# Reshaping an antibody interface against a Campylobacterota cytochrome C

The target is cytochrome C from Campylobacterota, possibly a single domain of the full protein. Its site is a largely helical surface with an adjoining loop, where aromatic and aliphatic side chains lie alongside several lysines.

Target sequence: MKKIICAIFFGTCLLSTSLYASTVKGKIFYAQYLKPVCGFNGEVMGKKHTVSEWKTFYDNNQLSLAIKALCPNAPLMTTEKDLTNLYHFLSSFASDSGNVPSCN

Starting antibody Fv: VH: EVQLVQSGAEVKKPGASVKVSCKASGYTSTIYYMHWVRQAPGQGLEWIGGILNFGGVTKYRQKFQGRVTMTADTSTSTVYMELSSLRSEDTAVYYCARDAPDDEDEEPLYAFGVWGQGTLVTVSS VL: DVQVTQSPSSLSASVGDRVTITCRSSQSLKDDEDVIFLSWYLHKPGKAPQLLIYEASNRASGVPDRFSGSGSGTDFTLTISSLQPEDFATYYCMQLLTTPSTFGQGTKVEIK

Structure prediction before any mutation:
Amino acid sequence: MKKIICAIFFGTCLLSTSLYASTVKGKIFYAQYLKPVCGFNGEVMGKKHTVSEWKTFYDNNQLSLAIKALCPNAPLMTTEKDLTNLYHFLSSFASDSGNVPSCN
Amino acid sequence: EVQLVQSGAEVKKPGASVKVSCKASGYTSTIYYMHWVRQAPGQGLEWIGGILNFGGVTKYRQKFQGRVTMTADTSTSTVYMELSSLRSEDTAVYYCARDAPDDEDEEPLYAFGVWGQGTLVTVSS
Amino acid sequence: DVQVTQSPSSLSASVGDRVTITCRSSQSLKDDEDVIFLSWYLHKPGKAPQLLIYEASNRASGVPDRFSGSGSGTDFTLTISSLQPEDFATYYCMQLLTTPSTFGQGTKVEIK
């Protein structure tokens, strides 16, 4: 029982570390390549949908279209790793996440 | 795999304009900045400006503002830099350089990872 | 504009020597996420510049492990642990945190 709990907990920690790295990559991708054409930071975009809504867009290959709906000047993005990083970042600032967008 | 191929050398007179092209070939990301950097004879590297490959977003060093125009043609994967009102001090090798997410190890580079071969622009009477 | 200043402007060294080049920025190159927007390039006459180091300390793909970078904030170092014949070149640091992006003035590494 204790060994199984420790192994599960350890596995959860590894997933959280990988998710954090992807979230940071998504934030930077947004700031460098999307913010200049959208005119607002990605935390503000994340607030526009719930965690569940962002997940639905991502799972159905609609994330790039959802971003374009919020930022018409954004390109249609097809690179899977970029979309995964953007998904983790945007959902981390979803309306029901408890995170607050930065002013800068 | 990604390569940047620039247009050939140019000889111009003072007061003319030059337009240098930079074509991406091979596998590329759908989103990137293209930067332009020059090196005059005996000088260091000088950043001129950059353009996002969509949306018309440009950034120029102030000393070139009003003389430089950068454009992108996404259908041909080509970026252009036009420099007008040329002077002898504009004689330099002009490089394009790509600022894009690193596809090999999935980390952003925050740097100029791929460079064109350079285009010599000579401004002489 | 953010200024980056290299030291020395030139140096002479022999194959096998350890070489250290410094780059100092007029302001911190670290952003709100602790990402460092400092990179190092090698440039030889007649060739395009080549990325060596990004984010102050990460070797670019294909760069030999004799090249290393260190530093954070405003003070950065490029080290070549054992200089090779192909390493005689001019080295530049560059910041990409702010517009305009800026290069150091360059450090020419010459054969002694």
């Amino acid at each position: 029982m204790k060994k199984i709990i420790c192994a599960i907990f350890f596995g959860t920690c590894l997933l959280s570390t990988s998710l954090y790295a992807s979230t940071v990559k998504g934030k930077i991708f947004y700031a460098q390549y999307l913010k200049p054409v959208c005119g607002f930071n990605g935390e503000v975009m994340g607030k526009k949908h719930t965690v569940s809504e962002w997940k639905t867009f991502y799972d159905n290959n609609q994330l790039s279209l959802a971003i374009k709906a919020l930022c018409p000047n954004a390109p249609l993005m097809t690179t899977e790793k970029d979309l995964t990083n953007l998904y983790h970042f945007l959902s981390s600032f979803a309306s029901d996440s408890g995170n607050v967008p930065s002013c800068n | 795999e990604v390569q940047l191929v620039q247009s050939g050398a140019e000889v111009k007179k003072p007061g003319a304009s030059v337009k240098v092209s930079c074509k991406a070939s091979g596998y590329t990301s759908t989103i990137y900045y293209m930067h332009w950097v020059r090196q005059a004879p005996g000088q260091g590297l000088e950043w001129i400006g950059g353009i996002l490959n969509f949306g018309g977003v440009t950034k120029y060093r102030q000393k070139f503002q009003g003389r430089v125009t950068m454009t992108a043609d996404t259908s041909t994967s080509t970026v252009y830099m036009e420099l007008s009102s040329l002077r002898s001090e504009d004689t330099a090798v002009y490089y394009c350089a790509r600022d894009a997410p690193d596809d090999e190890d999935e980390e952003p580079l925050y740097a100029f990872g791929v460079w064109g071969q350079g285009t010599l622009v000579t401004v002489s009477s | 504009d953010v200024q980056v200043t290299q030291s020395p402007s030139s140096l002479s060294a022999s194959v096998g020597d350890r070489v250290t080049i410094t780059c100092r920025s007029s302001q911190s190159l670290k952003d709100d996420e602790d990402v460092i927007f400092l990179s190092w390039y090698l440039h030889k006459p007649g060739k395009a510049p080549q990325l060596l180091i990004y984010e102050a300390s990460n070797r670019a793909s294909g760069v030999p492990d004799r090249f290393s970078g260190s530093g954070s904030g405003t003070d950065f170092t490029l080290t070549i642990s054992s200089l090779q014949p192909e390493d005689f070149a001019t080295y530049y640091c560059m910041q990409l945190l702010t517009t305009p992006s800026t290069f150091g003035q360059g450090t020419k590494v010459e054969i002694k």

Binder residues carry H: or L: for the heavy or light chain, target residues have no prefix, and numbering is sequential along each chain. All structures and binding outcomes here are computational estimates, and none has been measured.

In the starting model, H:I31, H:Y33, H:L52 and H:P101 surround the target's Y33, which hydrogen-bonds to H:D99. H:F54 and H:V57 cover V37 and P36, H:Y110 and L:V35 meet I28, and the acidic CDR-H3 lies along K25 and K81. Each variant is made from, and compared with, the best design so far, called the incumbent.

## H:E107W

H:E107 in CDR-H3 rests against K25. With tryptophan here, the variant ranks about level, and the incumbent stays. The indole only grazes K81 and the K25 contact is gone, suggesting that this contact contributes little.

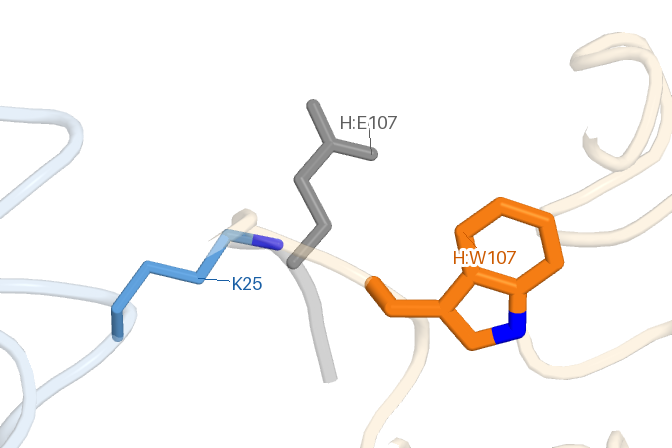
H:E107W beside K25, with the old side chain in gray, the new one in orange and the target residue in blue. Dashes in these pictures mark polar contacts in a single prediction; the text follows the consensus of the predictions, so the two can differ.

## H:I31F

H:I31 in CDR-H1 sits among F29, Y33 and P75. Phenylalanine is expected to reduce affinity sharply. The variant cannot be placed reliably on the target, so its contacts are unknown, but a rigid ring may be too large for this space.

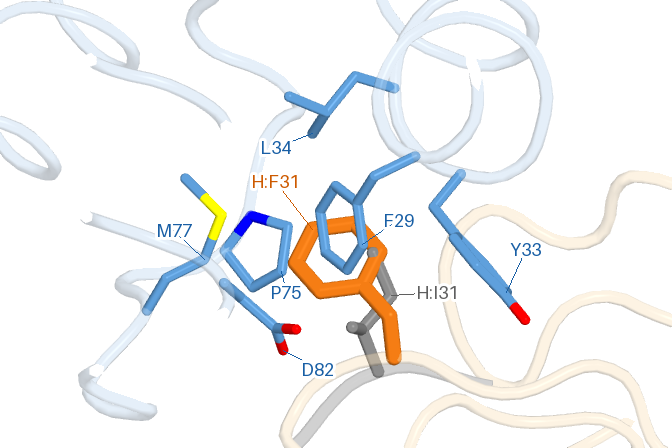
H:I31F with target residues including F29, Y33, P75 and M77.

## H:V57A and H:A100P

H:V57 in CDR-H2 lies against P36, while H:A100 in CDR-H3 just brushes Y33. The double replacement ranks lower and yields no dependable pose. Alanine may give up packing, or proline may distort the loop, and the two effects cannot be separated.

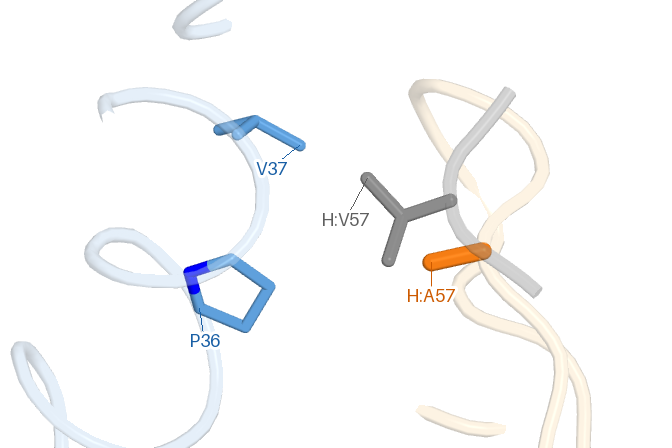
H:V57A with the target's P36 and V37.

## H:V57L

Here the valine on P36 alone is replaced, by leucine. Predicted affinity falls, and the binding geometry is uncertain. Since leucine is also hydrophobic, the position probably favors valine's compact, beta-branched shape.

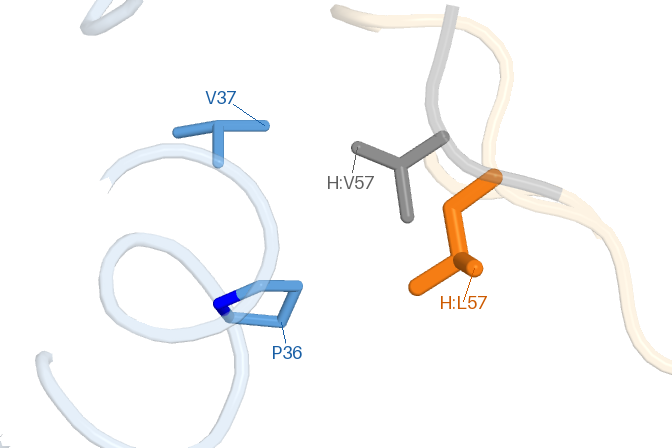
H:V57L beside P36 and V37.

## H:I31F and H:G55Y

Phenylalanine again replaces the isoleucine touching F29, Y33 and P75, while tyrosine replaces a CDR-H2 glycine that skims V37. The variant ranks far lower, with no trustworthy pose. H:I31F alone already causes a large drop, so all we learn of the tyrosine is that it offers no rescue.

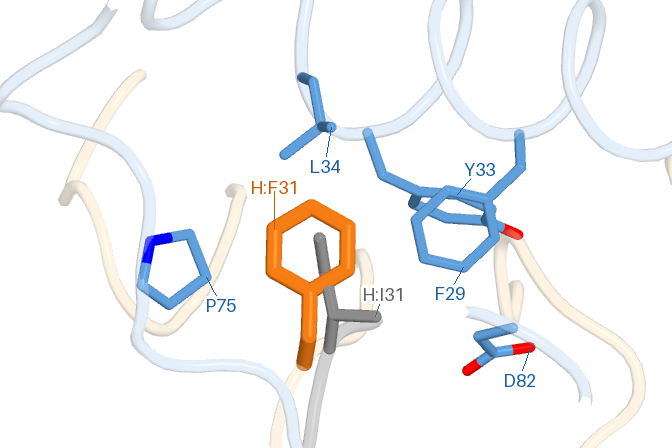
H:I31F near F29, Y33 and P75, with the variant laid onto the earlier design's pose.

## H:P101Y

H:P101 in CDR-H3 contacts the rings of F29 and Y33. Tyrosine leaves expected affinity essentially unchanged and is not kept. It packs against D82 and hydrogen-bonds to it, but the proline's contacts disappear, as does the backbone hydrogen bond between H:D99 and Y33. Gains and losses plausibly cancel.

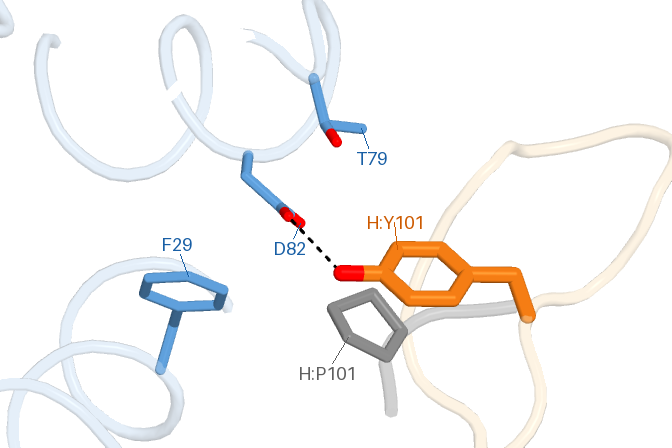
H:P101Y with F29, T79 and D82, the old binder laid onto the new pose.

## H:L52F

H:L52 in CDR-H2 leans on Y33. Replacing it with phenylalanine sends the variant far down the ranking. No reliable pose emerges, though crowding is a reasonable guess, given how many binder side chains already surround Y33.

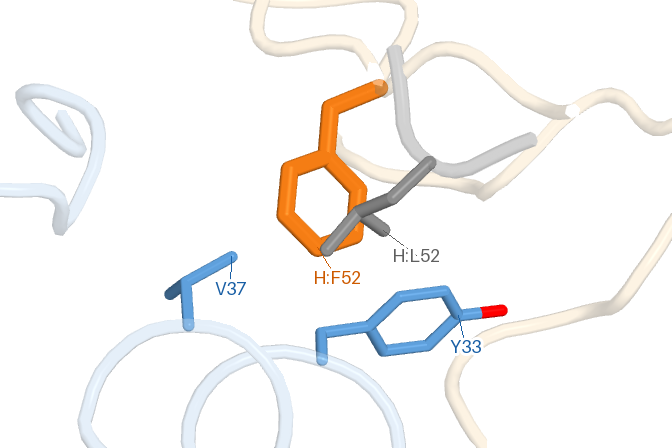
H:L52F with the target's Y33 and V37.

## L:D31E

L:D31 in CDR-L1 has no persistent contact with the target. Lengthening it by one methylene is expected to enhance affinity, and this variant becomes the incumbent. The glutamate makes no stable contact either. Elsewhere, L:F37 now meets I28, and H:D99 loses its backbone hydrogen bond to Y33. A loop adjustment is possible, but the contacts do not clearly explain the gain.

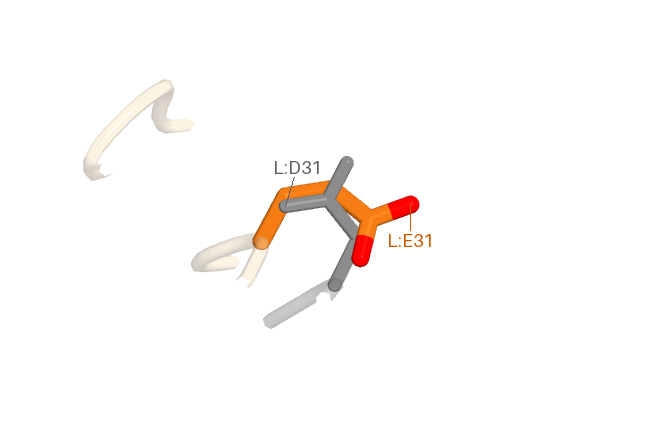
L:D31E, with no target residue close enough to be drawn.

## H:V57A and H:D99A

Alanines replace the valine against P36 and the CDR-H3 aspartate whose side chain still hydrogen-bonds to Y33. Together they are expected to reduce affinity greatly, and the pose is unresolved. Removing both a packing contact and a polar anchor is the likely cost, with each share unknown.

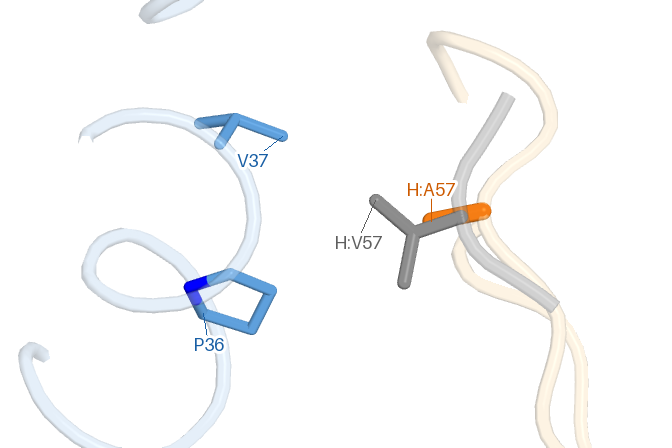
H:V57A shown with P36 and V37.

## H:F54Y and H:E106G

H:F54 in CDR-H2 packs against V37 and P75, while H:E106 in CDR-H3 has no lasting contact in the incumbent. This pair ranks higher, and both replacements are carried forward.

H:Y54 retains the ring's packing and adds a hydrogen bond to the backbone of Y33. H:G106 makes no stable contact. The added hydroxyl is the more obvious explanation, although glycine also changes the loop's charge and flexibility, and neither replacement is tested alone.

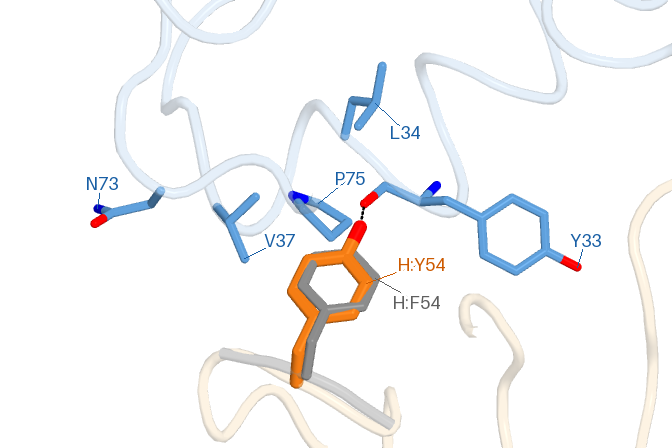
H:F54Y among Y33, L34, V37, N73 and P75.

## H:I31N and L:Y54A

H:I31 now touches M77 as well as F29, Y33 and P75, whereas the framework residue L:Y54 has no consistent target contact. With asparagine and alanine in their places, the variant ranks far lower and cannot be positioned with confidence. A polar amide probably suits this hydrophobic cluster poorly, though losing the framework tyrosine could also unsettle the binding loops.

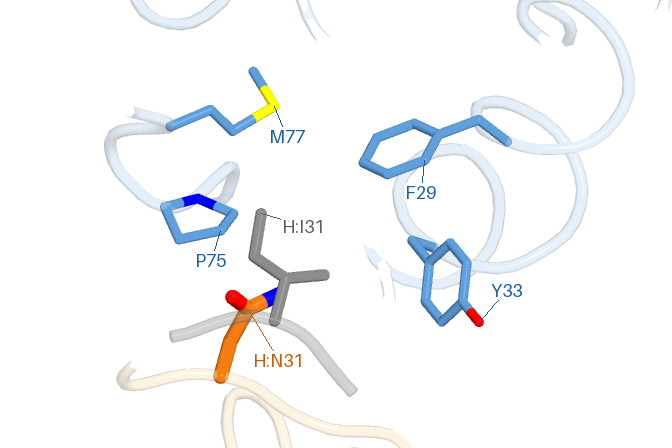
H:I31N with F29, Y33, P75 and M77, the variant laid onto the earlier design's pose.

## H:D99G and H:D105F

Both aspartates belong to CDR-H3, where H:D99 hydrogen-bonds to Y33 and H:D105 has no regular partner on the target. A large reduction in affinity is predicted.

The pose shifts, and H:G99 makes no stable contact. H:F105 lies against S18, S22 and K25 and forms a backbone hydrogen bond with N85, while H:D103 and H:L109 also gain contacts. However, H:Y54 loses its hold on Y33 and V37, and H:P101 leaves F29. The new contacts apparently cannot make up for disrupting the central ones.

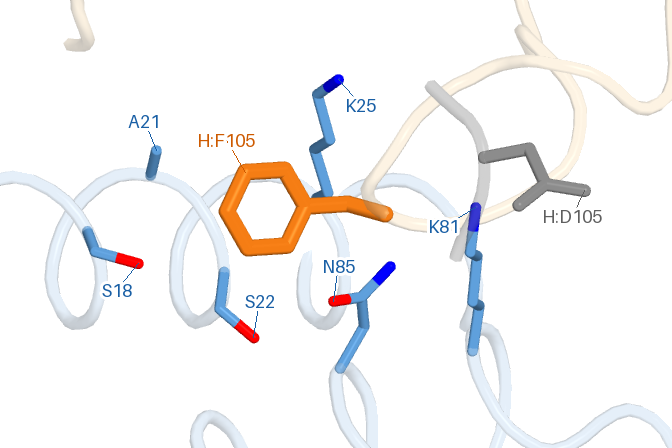
H:D105F with target residues including S18, S22, K25 and N85, the old binder laid onto the new pose.

## H:Y33F and H:D102P

H:Y33 in CDR-H1 packs against the target's Y33 and hydrogen-bonds to the backbone of Q32. H:D102 in CDR-H3 lightly touches T79 and D82. The variant ranks lower than the incumbent.

H:F33 keeps the packing but has no hydroxyl for the hydrogen bond, and H:P102 only grazes D82. H:Y54 loses its Y33 bond and V37 contact, although H:D99 gains a hydrogen bond to Q32 and H:D105 a salt bridge to K81. The lost bonds to the target's backbone may be decisive, but the proline could also contribute.

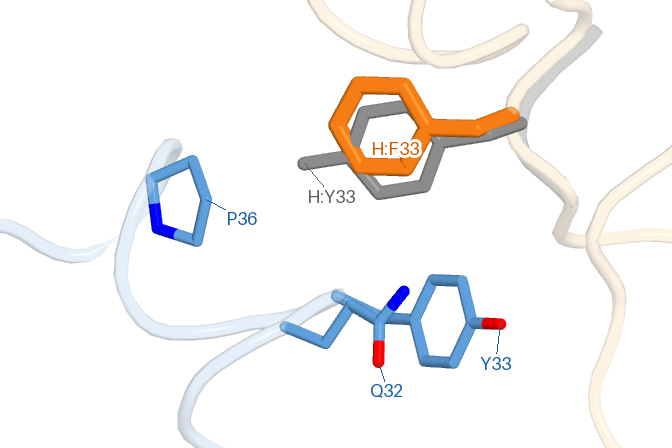
H:Y33F with the target's Q32, Y33 and P36.

## H:Y33W and H:Y110L

Tryptophan replaces the same tyrosine beside Q32 and Y33, and leucine replaces H:Y110, which contacts I28 from CDR-H3. The combination is expected to enhance affinity and becomes the incumbent.

H:W33 preserves the bond to the Q32 backbone, presumably through its indole NH, and reaches P36 as well as Y33. H:L110 still covers I28, while L:E31, which had come to touch that residue, and L:F37 both lose it. A broader ring that retains a donor would fit both results at H:Y33, though neither variant isolates the position.

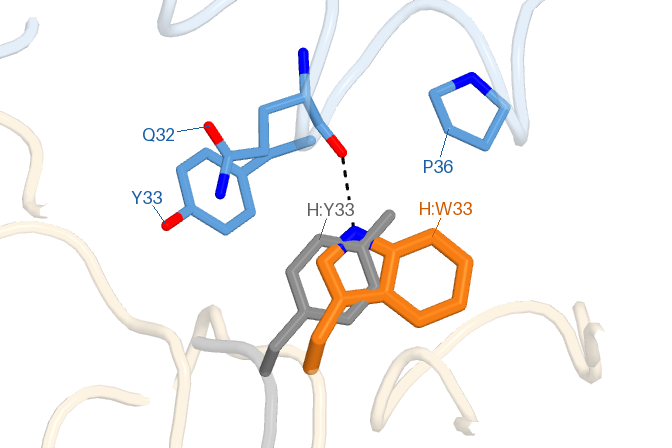
H:Y33W beside the target's Q32, Y33 and P36.

## H:P108I and L:D32S

In the incumbent, H:P108 in CDR-H3 has no sustained target contact, and L:D32 in CDR-L1 just reaches K27. The ranking hardly moves with isoleucine and serine, so neither is adopted. H:I108 packs against F29 and L:S32 has no stable contact. Either the extra packing is worth little or the two replacements offset each other.

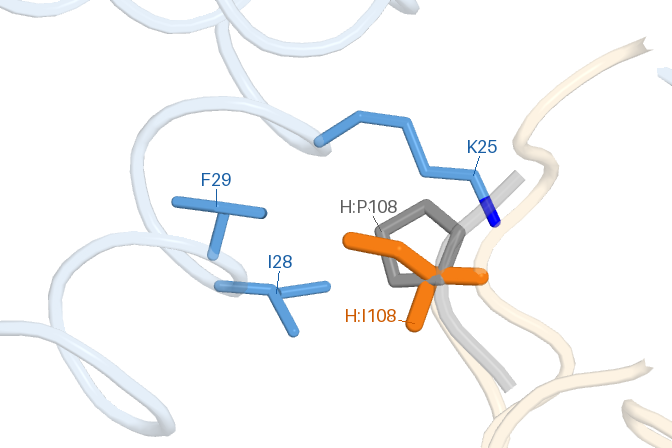
H:P108I with K25, I28 and F29.

## The resulting design

The best design carries L:D31E, H:F54Y, H:E106G, H:Y33W and H:Y110L. It ranks far higher than the start, and its interface is predicted with moderate confidence.

Final sequence: VH: EVQLVQSGAEVKKPGASVKVSCKASGYTSTIYWMHWVRQAPGQGLEWIGGILNYGGVTKYRQKFQGRVTMTADTSTSTVYMELSSLRSEDTAVYYCARDAPDDEDGEPLLAFGVWGQGTLVTVSS VL: DVQVTQSPSSLSASVGDRVTITCRSSQSLKEDEDVIFLSWYLHKPGKAPQLLIYEASNRASGVPDRFSGSGSGTDFTLTISSLQPEDFATYYCMQLLTTPSTFGQGTKVEIK

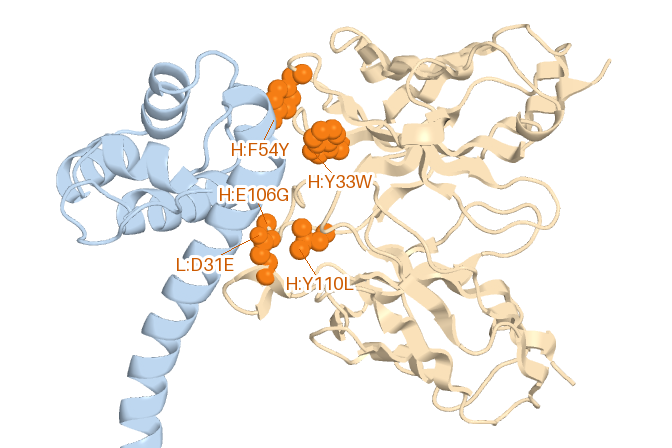
The whole final complex, with the target in pale blue, the binder in pale orange and side chains that differ from the start as orange spheres.

## What this target wants from a binder

The predictions favor a close fit around the target's Y33. That means aliphatic side chains of the original size: H:I31 against F29, Y33, P75 and M77, and H:V57 against P36. Leucine is also preferred to phenylalanine at H:L52, although it is not among the final contacts. H:P101 covers F29, Y33 and D82, with tyrosine tolerated there, and the hydrophobic H:L110 and L:V35 cover I28.

The favored aromatics both pack and donate a hydrogen bond to the target's backbone, H:W33 to Q32 and H:Y54 to Y33. H:D99 supplies an acceptor for Q32 and Y33, and both variants lacking it rank far lower. These preferences are inferred from paired replacements.

The models argue against extra bulk at H:I31 or H:L52, resizing H:V57 and, less directly, putting a polar residue at H:I31 or removing the central hydrogen bonds. Outlying CDR-H3 positions such as H:E107 and H:P108 appear more forgiving, but new contacts at the edge are not predicted to repay a loosened hold around Y33.